Mutating an antibody Fv against NrdH-redoxin

The target was NrdH-redoxin from Planctomycetota, possibly a single domain of it: MKVVLYSRKGCHLCENAEEMLLFHHPAAVTVDIDTAIELKQLYSLRVPVLVIDEQVALEGNFQEHEIVRCLKTLAK

The starting heavy chain (HC) and light chain (LC), each numbered sequentially, were: VH: DVQLQESGPSLVKPSQTLSLTCSVTGDSITSDLWSWIRKFPGNRLEYMGYVSNRGSTNYNPSLKSRISITRDTSKNQYYLDLNSVTTEDTATYYCANKNFNYWGQGTLVTVSA VL: DIVLTQSPATLSVTPGNSVSLSCRASQSVGDDVHWYQQKSHESPRLLIKYANILESGIPSRFRGRGRGTRFRLSINSVETEDFGMYFCQQTGFFPPTFGGGTKLEIK

Here is the predicted structure of the unmutated complex.
């Protein structure tokens, strides 16, 4: 299971999402969208964006229980 | 070419729900992210929120308890519902795509008793 | 929310002259600032994206510069069709926010 969080610096929702995600799935990878213009075009309005196995699972303002649910559902 | 067009009532009474439709032609609404923006009298623009290509939504926190953005992929339309309106919600409402390079013509909605 | 302050509020210019419009952000937004033109009874038109990239189909007399908190839109040799409102927008932080606009009018 490949877990990626698209994020950017100074984004409070992103900081919260990263903390919650790493608590439940320490192997998750955080990607800074400001490293590439194509990432900014895709995600700048949407961050934080949780991607599991290359599919968007959650975006924007999501809660810890939603993260846990997504991780449980896709852990099979 | 992608084209967007807003439609809905031009007059809404206070406390009612403001409901608008954005009709999209020239592309599928599942291929982009679609936003609502409004312009108040006095030229102040406010971003309201979006519905994503997957149907997920994200709203301006100032509107979170009142706003709903939905879509109907079979009609290639997306919708704005703004509950419990007041005269402060009088504005021109626009739909636009992710990168704001396509905009509808805008529709003026007046909230008045 | 990020506050964008545009100045001047109104700018009067004779066609053929050049102008520069200012946009200041309340905190750094990198290069995530975009510029729009809006004429009376029309929708906004994207001119410049990511501070300095000209949108396809926009005349080269439009030019954007800036990074961080200070941004400028220049119009070289203003033409009669250029009169109207100009807005800056940031997308560095959600929600996106817009400046209050600069009205460009004939002198």

All structures and effects on binding were predicted by computer, not measured.

1. The first candidate changed HC leucine 33 to glutamate and LC proline 96 to methionine. HC Leu33, in CDR-H1, had rested against target Arg46, and LC Pro96, in CDR-L3, against target Leu45. In the prediction, the pair seemed to hurt binding, so the starting design remained the parent. No reliable pose emerged. Glutamate might have paired with the arginine, but it also gave up a hydrophobic surface, while methionine replaced a rigid ring with a flexible chain. Either could have been responsible.

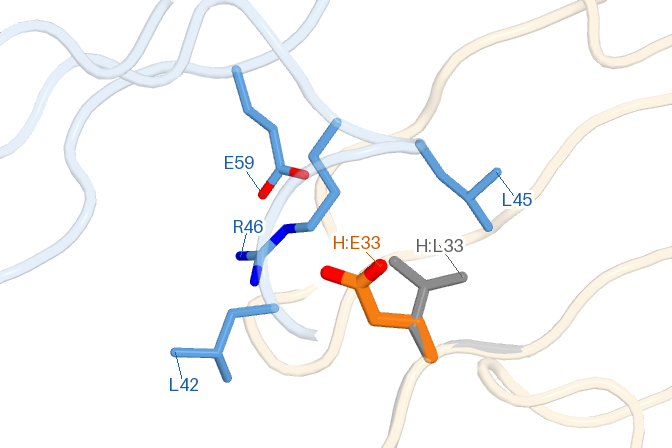
HC leucine 33 to glutamate, overlaid on the parent's pose near target Leu42, Leu45, Arg46 and Glu59, with the old side chain gray, the new one orange and the target's residues blue. Here and below, any dashes link polar atoms that lie close in one sampled model; the text goes by what most predictions agree on, which may be fewer bonds.

2. Next came HC asparagine 58 to histidine and LC tyrosine 50 to tryptophan. HC Asn58, in CDR-H2, had only grazed target Leu45 and Gly60, whereas LC Tyr50, in CDR-L2, had lain against the helical target residues Ile37, Lys40 and Gln41. With these mutations, predicted binding went down, and the parent was kept. The complex could not be modelled with confidence. Tryptophan may have been too bulky for that helical surface, although the histidine could not be ruled out.

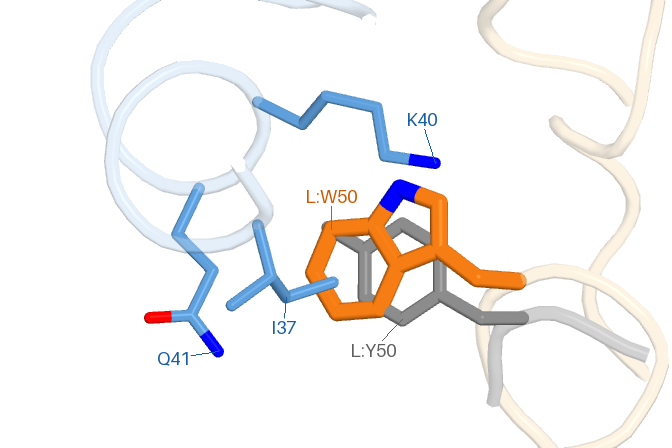
LC tyrosine 50 to tryptophan, with target Ile37, Lys40 and Gln41.

3. This candidate changed HC asparagine 53 to aspartate in CDR-H2, where the amide had been at the edge of contact with target Arg46. Carrying this mutation, the antibody was predicted to bind better and became the new parent. HC Asp53 formed a salt bridge with target Arg46. Because aspartate is almost the same shape as asparagine, the gain probably came from the charge, whose attraction apparently outweighed repulsion from nearby target Glu59.

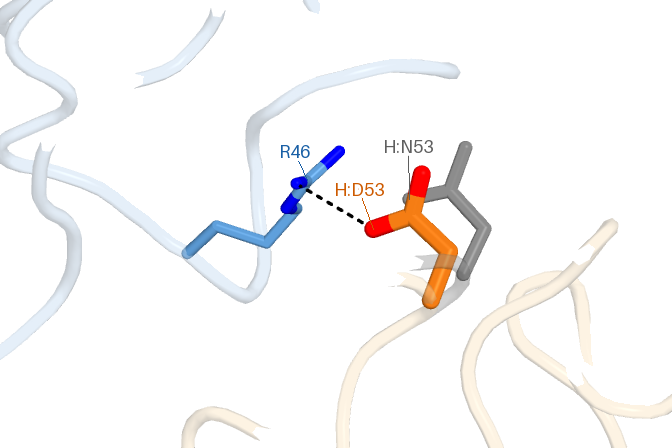
HC asparagine 53 to aspartate, with target Arg46.

4. Mutating HC leucine 33 to glutamine altered the side chain that had leaned on target Arg46. Compared with the parent, this was predicted to reduce affinity sharply, and it was set aside. No dependable pose was found. In this particular parent, the leucine's nonpolar contact may have been needed to hold the complex in place.

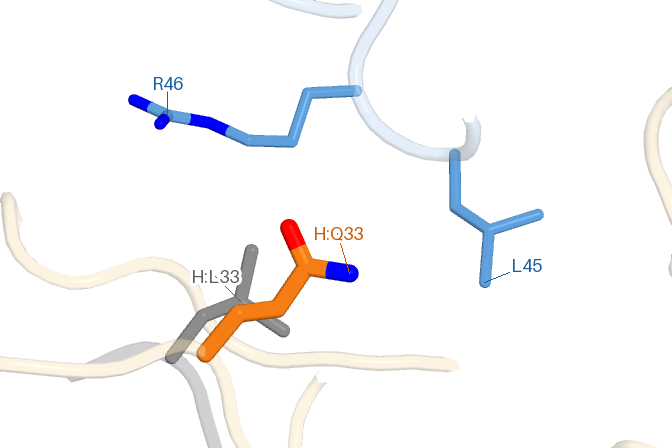
HC leucine 33 to glutamine, with target Leu45 and Arg46.

5. The candidate combined HC lysine 98 to isoleucine with LC phenylalanine 94 to tyrosine. HC Lys98, in CDR-H3, had put a positive charge close to target Arg46, and LC Phe94, in CDR-L3, had just brushed target Leu45. Together they seemed to help predicted binding, and both were carried forward. HC Ile98 packed against target Leu45 and Arg46, while LC Tyr94 stayed peripheral. HC Asn99 gained a hydrogen bond to the backbone of target Gln41. Lost were the HC Asp53 salt bridge, the hydrogen bond from HC Ser52 to target Glu59, and HC Tyr50's packing on target Leu45. Trading repulsion for hydrophobic contact was a plausible explanation, but neither mutation was tested alone.

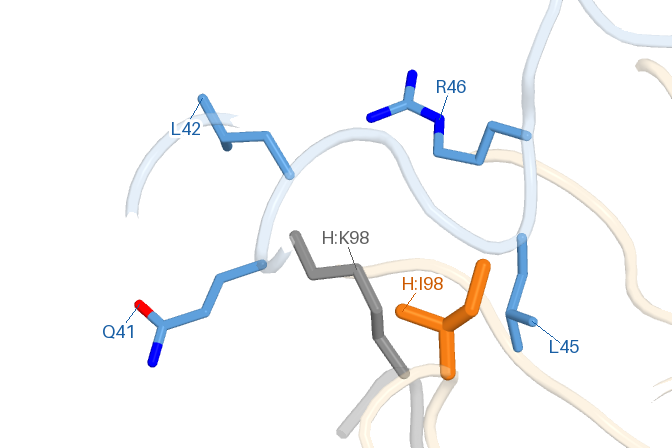
HC lysine 98 to isoleucine, with target Gln41, Leu42, Leu45 and Arg46.

6. Here the mutations were LC aspartate 32 to asparagine and LC threonine 91 to leucine. LC Asp32, in CDR-L1, had formed salt bridges with target Arg8 and Lys40 while sitting near the like-charged target Asp34. LC Thr91, in CDR-L3, had touched target Leu45 and hydrogen-bonded to target Arg8 through its own backbone. Predicted binding rose, making this candidate the parent. LC Asn32 hydrogen-bonded to target Arg8 and Asp34, and LC Leu91 retained the threonine's contacts. Framework residue HC Tyr47 now packed on target Leu45, and LC Tyr50 exchanged its contact with target Gln41 for a hydrogen bond to the backbone of target Lys40. A neutral amide may have suited this patch of mixed charge, though LC Asp31 now lay near target Asp34, and the more hydrophobic leucine could also have contributed.

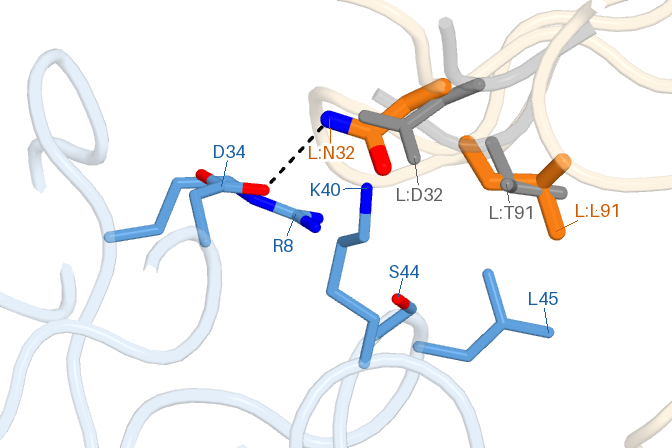
LC aspartate 32 to asparagine and LC threonine 91 to leucine, with target Arg8, Asp34, Lys40, Ser44 and Leu45.

7. This candidate paired HC tyrosine 50 to histidine with LC asparagine 32 to aspartate. HC Tyr50, in CDR-H2, had packed against target Arg46 and Glu59 and hydrogen-bonded to the latter, while LC Asn32 had bonded to target Arg8 and Asp34. So mutated, the antibody was predicted to bind far worse than the parent, which stayed. HC His50 hardly reached target Leu45 and Arg46, and HC Ile98 lost contact with target Arg46. LC Asp32 regained its salt bridges, along with its unfavorable closeness to target Asp34. The shorter histidine's failure to reach target Glu59 was a likely cost, but its share could not be separated.

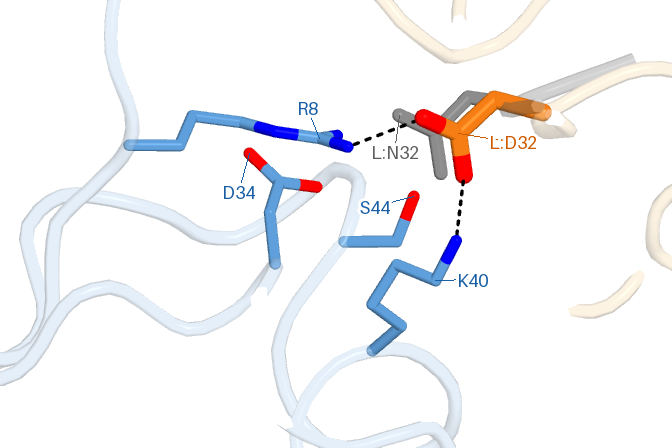
LC asparagine 32 to aspartate, with target Arg8, Asp34, Lys40 and Ser44.

8. HC tyrosine 50 to leucine was then tried alone, replacing the ring that had engaged target Arg46 and Glu59. Relative to the parent, it was predicted to weaken affinity greatly and was dropped. HC Leu50 packed on target Leu45 instead. The salt bridge between HC Arg54 and target Glu59 also disappeared, as did LC Asn32's hydrogen bond to target Arg8. Hydrophobic contact apparently could not replace the tyrosine's reach and polar tip.

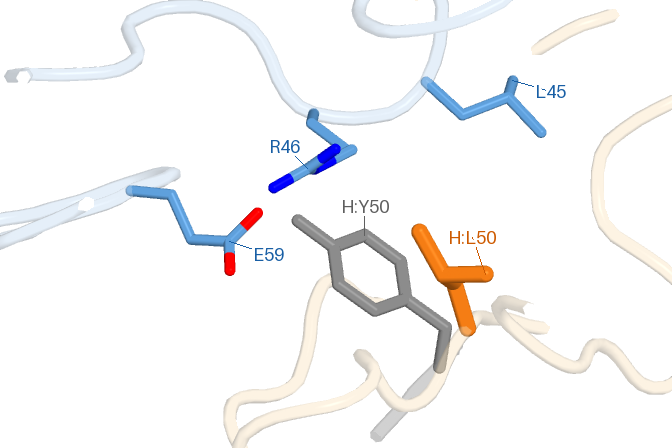
HC leucine 50 in place of tyrosine, with target Leu45, Arg46 and Glu59.

9. Changing HC tyrosine 50 to phenylalanine kept the ring that had lain against target Arg46 and Glu59 but removed its hydroxyl. This seemed to hurt predicted binding severely, and the parent was retained. The model gave no trustworthy pose. Since only the hydroxyl differed, its hydrogen bond to target Glu59 was probably central, in keeping with the histidine and leucine candidates.

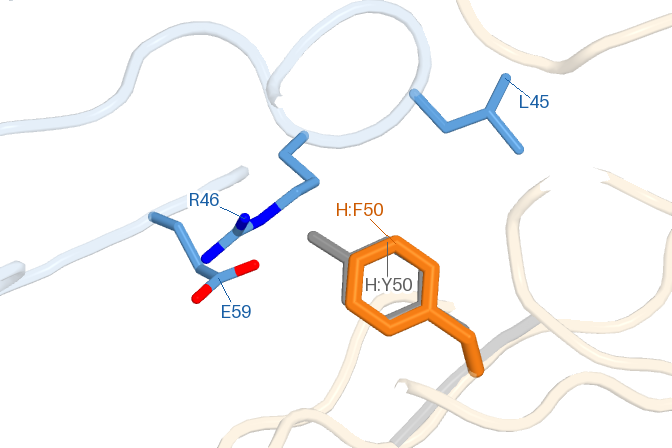
HC tyrosine 50 to phenylalanine, overlaid on the parent's pose near target Leu45, Arg46 and Glu59.

10. The next mutations were HC arginine 54 to glutamate and HC asparagine 99 to glycine. HC Arg54, in CDR-H2, had packed on target Val56 and formed a salt bridge with target Glu59, both on a strand, though it also lay near target Arg46. HC Asn99, in CDR-H3, had only skimmed target Gln41 in this parent. Predicted binding fell steeply, so neither was kept. HC Glu54 scarcely touched target Val56, and HC Gly99 made no lasting contact. Reversing the charge beside target Glu59 was a likely cause, although glycine might also have loosened its loop.

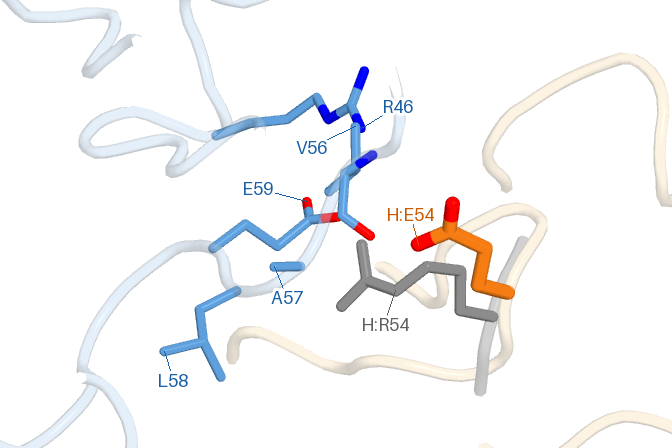
HC arginine 54 to glutamate, with target Arg46, Val56, Ala57, Leu58 and Glu59.

11. This candidate joined HC leucine 33 to glutamine with HC asparagine 58 to arginine. The leucine had packed on target Arg46, and the asparagine had made only glancing contact with target Leu45 and Gly60. With both mutations, the antibody was expected to bind better, and it became the parent. HC Gln33 still packed on target Arg46. HC Arg58 hydrogen-bonded to the backbone of target Leu45 and Val47 and lay against target Gly60, and the salt bridge from HC Asp53 to target Arg46 returned. Arginine's length and hydrogen-bond donors suit backbone carbonyls, and that extra anchoring may have made the glutamine tolerable. The glutamine had fared very poorly in candidate 4, but the parent had also changed since then.

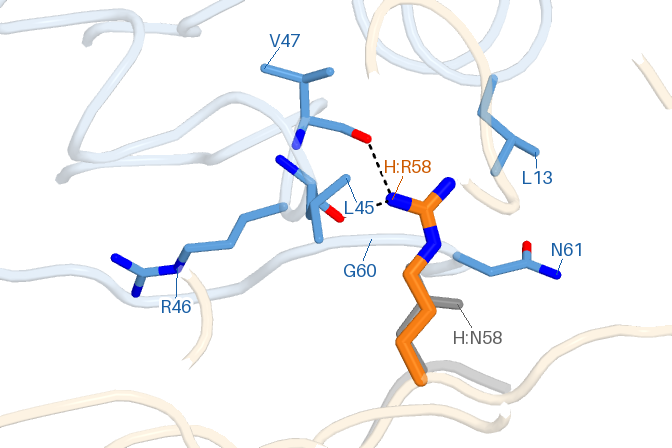
HC asparagine 58 to arginine, with target Leu13, Leu45, Arg46, Val47, Gly60 and Asn61.

12. HC tyrosine 50 to isoleucine was combined with LC asparagine 32 to phenylalanine. The tyrosine had engaged target Arg46 and Glu59, and the asparagine had hydrogen-bonded to target Arg8 and Asp34. Against the parent, the pair was predicted to reduce affinity drastically and was discarded. No convincing pose was obtained. Both mutations put nonpolar side chains against charged partners, and the loss of the tyrosine alone might have sufficed.

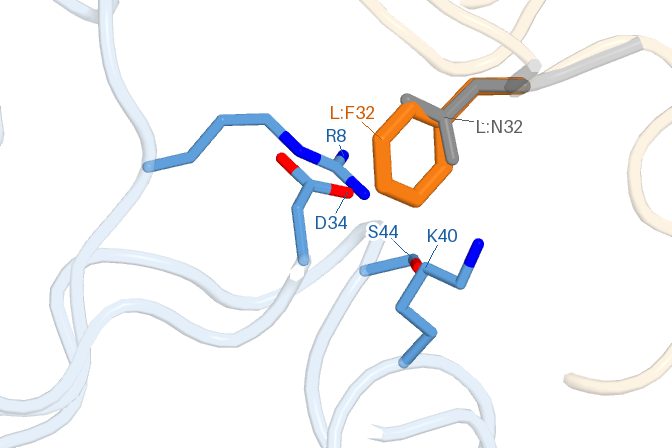
LC asparagine 32 to phenylalanine, overlaid on the parent's pose near target Arg8, Asp34, Lys40 and Ser44.

13. HC arginine 58 to valine replaced the side chain that had bonded to the backbone of target Leu45 and Val47 and packed on target Gly60. The change seemed to hurt binding in the model, so the arginine stayed. HC Val58 made only faint contact with target Gly60. HC Tyr50 stopped packing on target Glu59, and hydrogen bonds were lost from HC Arg54 to the backbone of target Ala57 and from LC Tyr50 to target Ser44. This single mutation supported the inference that the position benefited from a long hydrogen-bond donor.

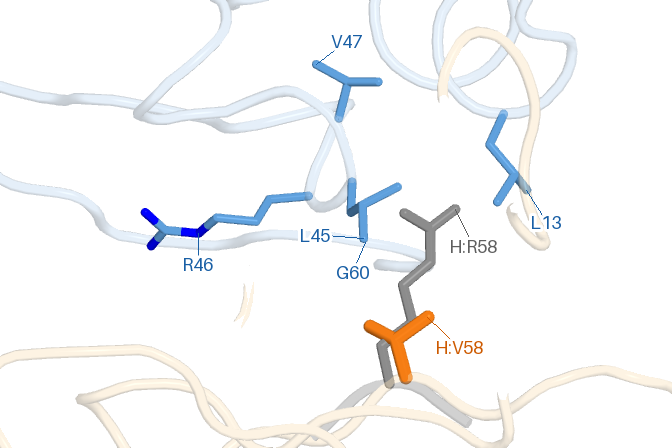
HC arginine 58 to valine, with target Leu13, Leu45, Arg46, Val47 and Gly60.

14. The candidate carried HC arginine 58 to lysine and LC aspartate 31 to isoleucine. The arginine had held the backbone of target Leu45 and Val47, while LC Asp31, in CDR-L1, had formed a salt bridge with target Lys40 despite lying near target Asp34. Computed binding went down, leaving the parent unchanged. HC Lys58 reproduced the arginine's contacts, and LC Ile31 simply packed on target Lys40, which gained a hydrogen bond from LC Asn32. HC Arg54 lost its salt bridge to target Glu59, and LC Tyr50 its bond to target Ser44. The missing salt bridges may have explained the drop, but neither mutation could be singled out.

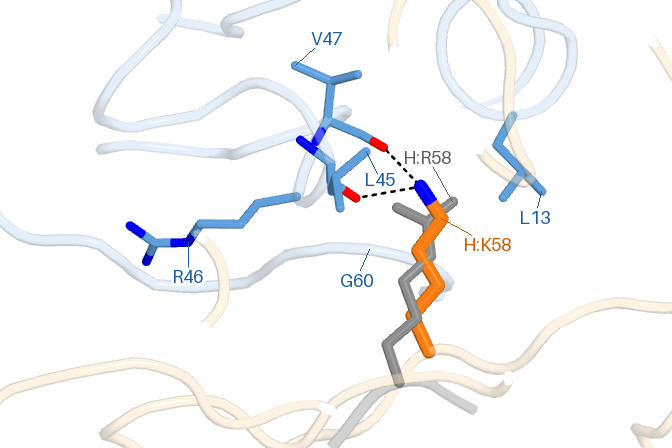
HC arginine 58 to lysine, with target Leu13, Leu45, Arg46, Val47 and Gly60.

15. LC glycine 92 to tyrosine added a large side chain in CDR-L3, where the glycine had been only lightly in touch with target Arg8. Carrying it, the antibody was predicted to bind about as well as the parent, which was retained. LC Tyr92 packed on target Arg8, bonded to it through its own backbone, and hydrogen-bonded to the backbone of target Lys9. LC Asn32 gained a bond to target Lys40 and LC Leu91 a contact with target Leu45, while LC Tyr50 lost its bond to target Ser44. The contacts did not explain why these additions brought no clear gain.

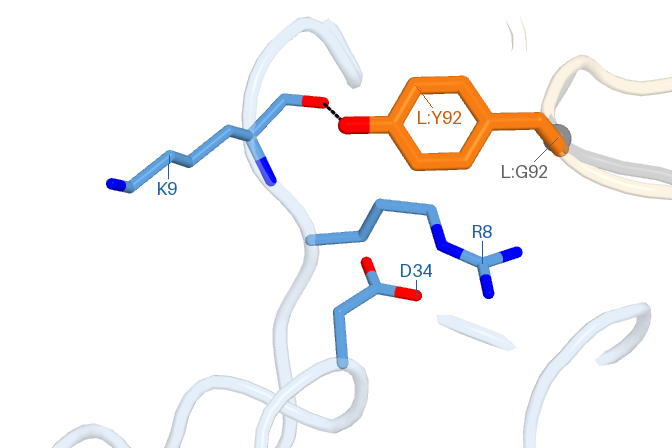
LC glycine 92 to tyrosine, with target Arg8, Lys9 and Asp34.

Candidate 11 was the best overall, with a confidently modelled interface and far better predicted binding than the start. It had acquired HC Gln33, Asp53, Arg58 and Ile98, together with LC Asn32, Leu91 and Tyr94.

Its sequence was: VH: DVQLQESGPSLVKPSQTLSLTCSVTGDSITSDQWSWIRKFPGNRLEYMGYVSDRGSTRYNPSLKSRISITRDTSKNQYYLDLNSVTTEDTATYYCANINFNYWGQGTLVTVSA VL: DIVLTQSPATLSVTPGNSVSLSCRASQSVGDNVHWYQQKSHESPRLLIKYANILESGIPSRFRGRGRGTRFRLSINSVETEDFGMYFCQQLGFYPPTFGGGTKLEIK

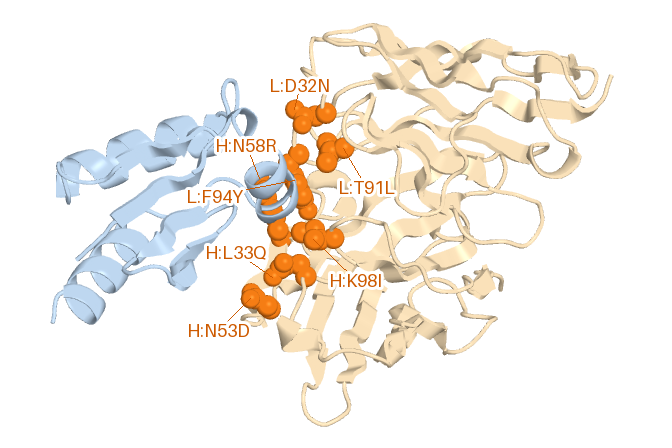
The whole final complex, with the target pale blue, the antibody pale orange and the side chains that differ from the start shown as orange spheres.

For this target, the predictions favored hydrophobic packing around Leu45, ringed by well-matched polar groups. HC Tyr47, Ile98 and Phe100 and LC Pro96 supplied that packing. Target Glu59 was best served by the hydroxyl-bearing ring of HC Tyr50, which no tested substitute could replace, and by a positive charge at HC 54. Target Arg46 suited an acidic residue at HC 53 and uncharged packing from HC 33 and 98, while the backbone of target Leu45 and Val47 suited a long donor at HC 58, with arginine the favored choice.

On the light-chain side, the favored designs had a neutral amide at LC 32 between target Arg8 and Asp34, an aspartate at LC 31 facing target Lys40, and LC Tyr50 along target Ile37, Lys40 and Ser44, though these preferences rested on paired mutations. The predictions argued against removing the HC Tyr50 hydroxyl or putting a short nonpolar residue at HC 58 and, less directly, against a positive charge at HC 98 or a negative one at HC 54. Extra contacts, as at LC 92, did not by themselves improve predicted binding.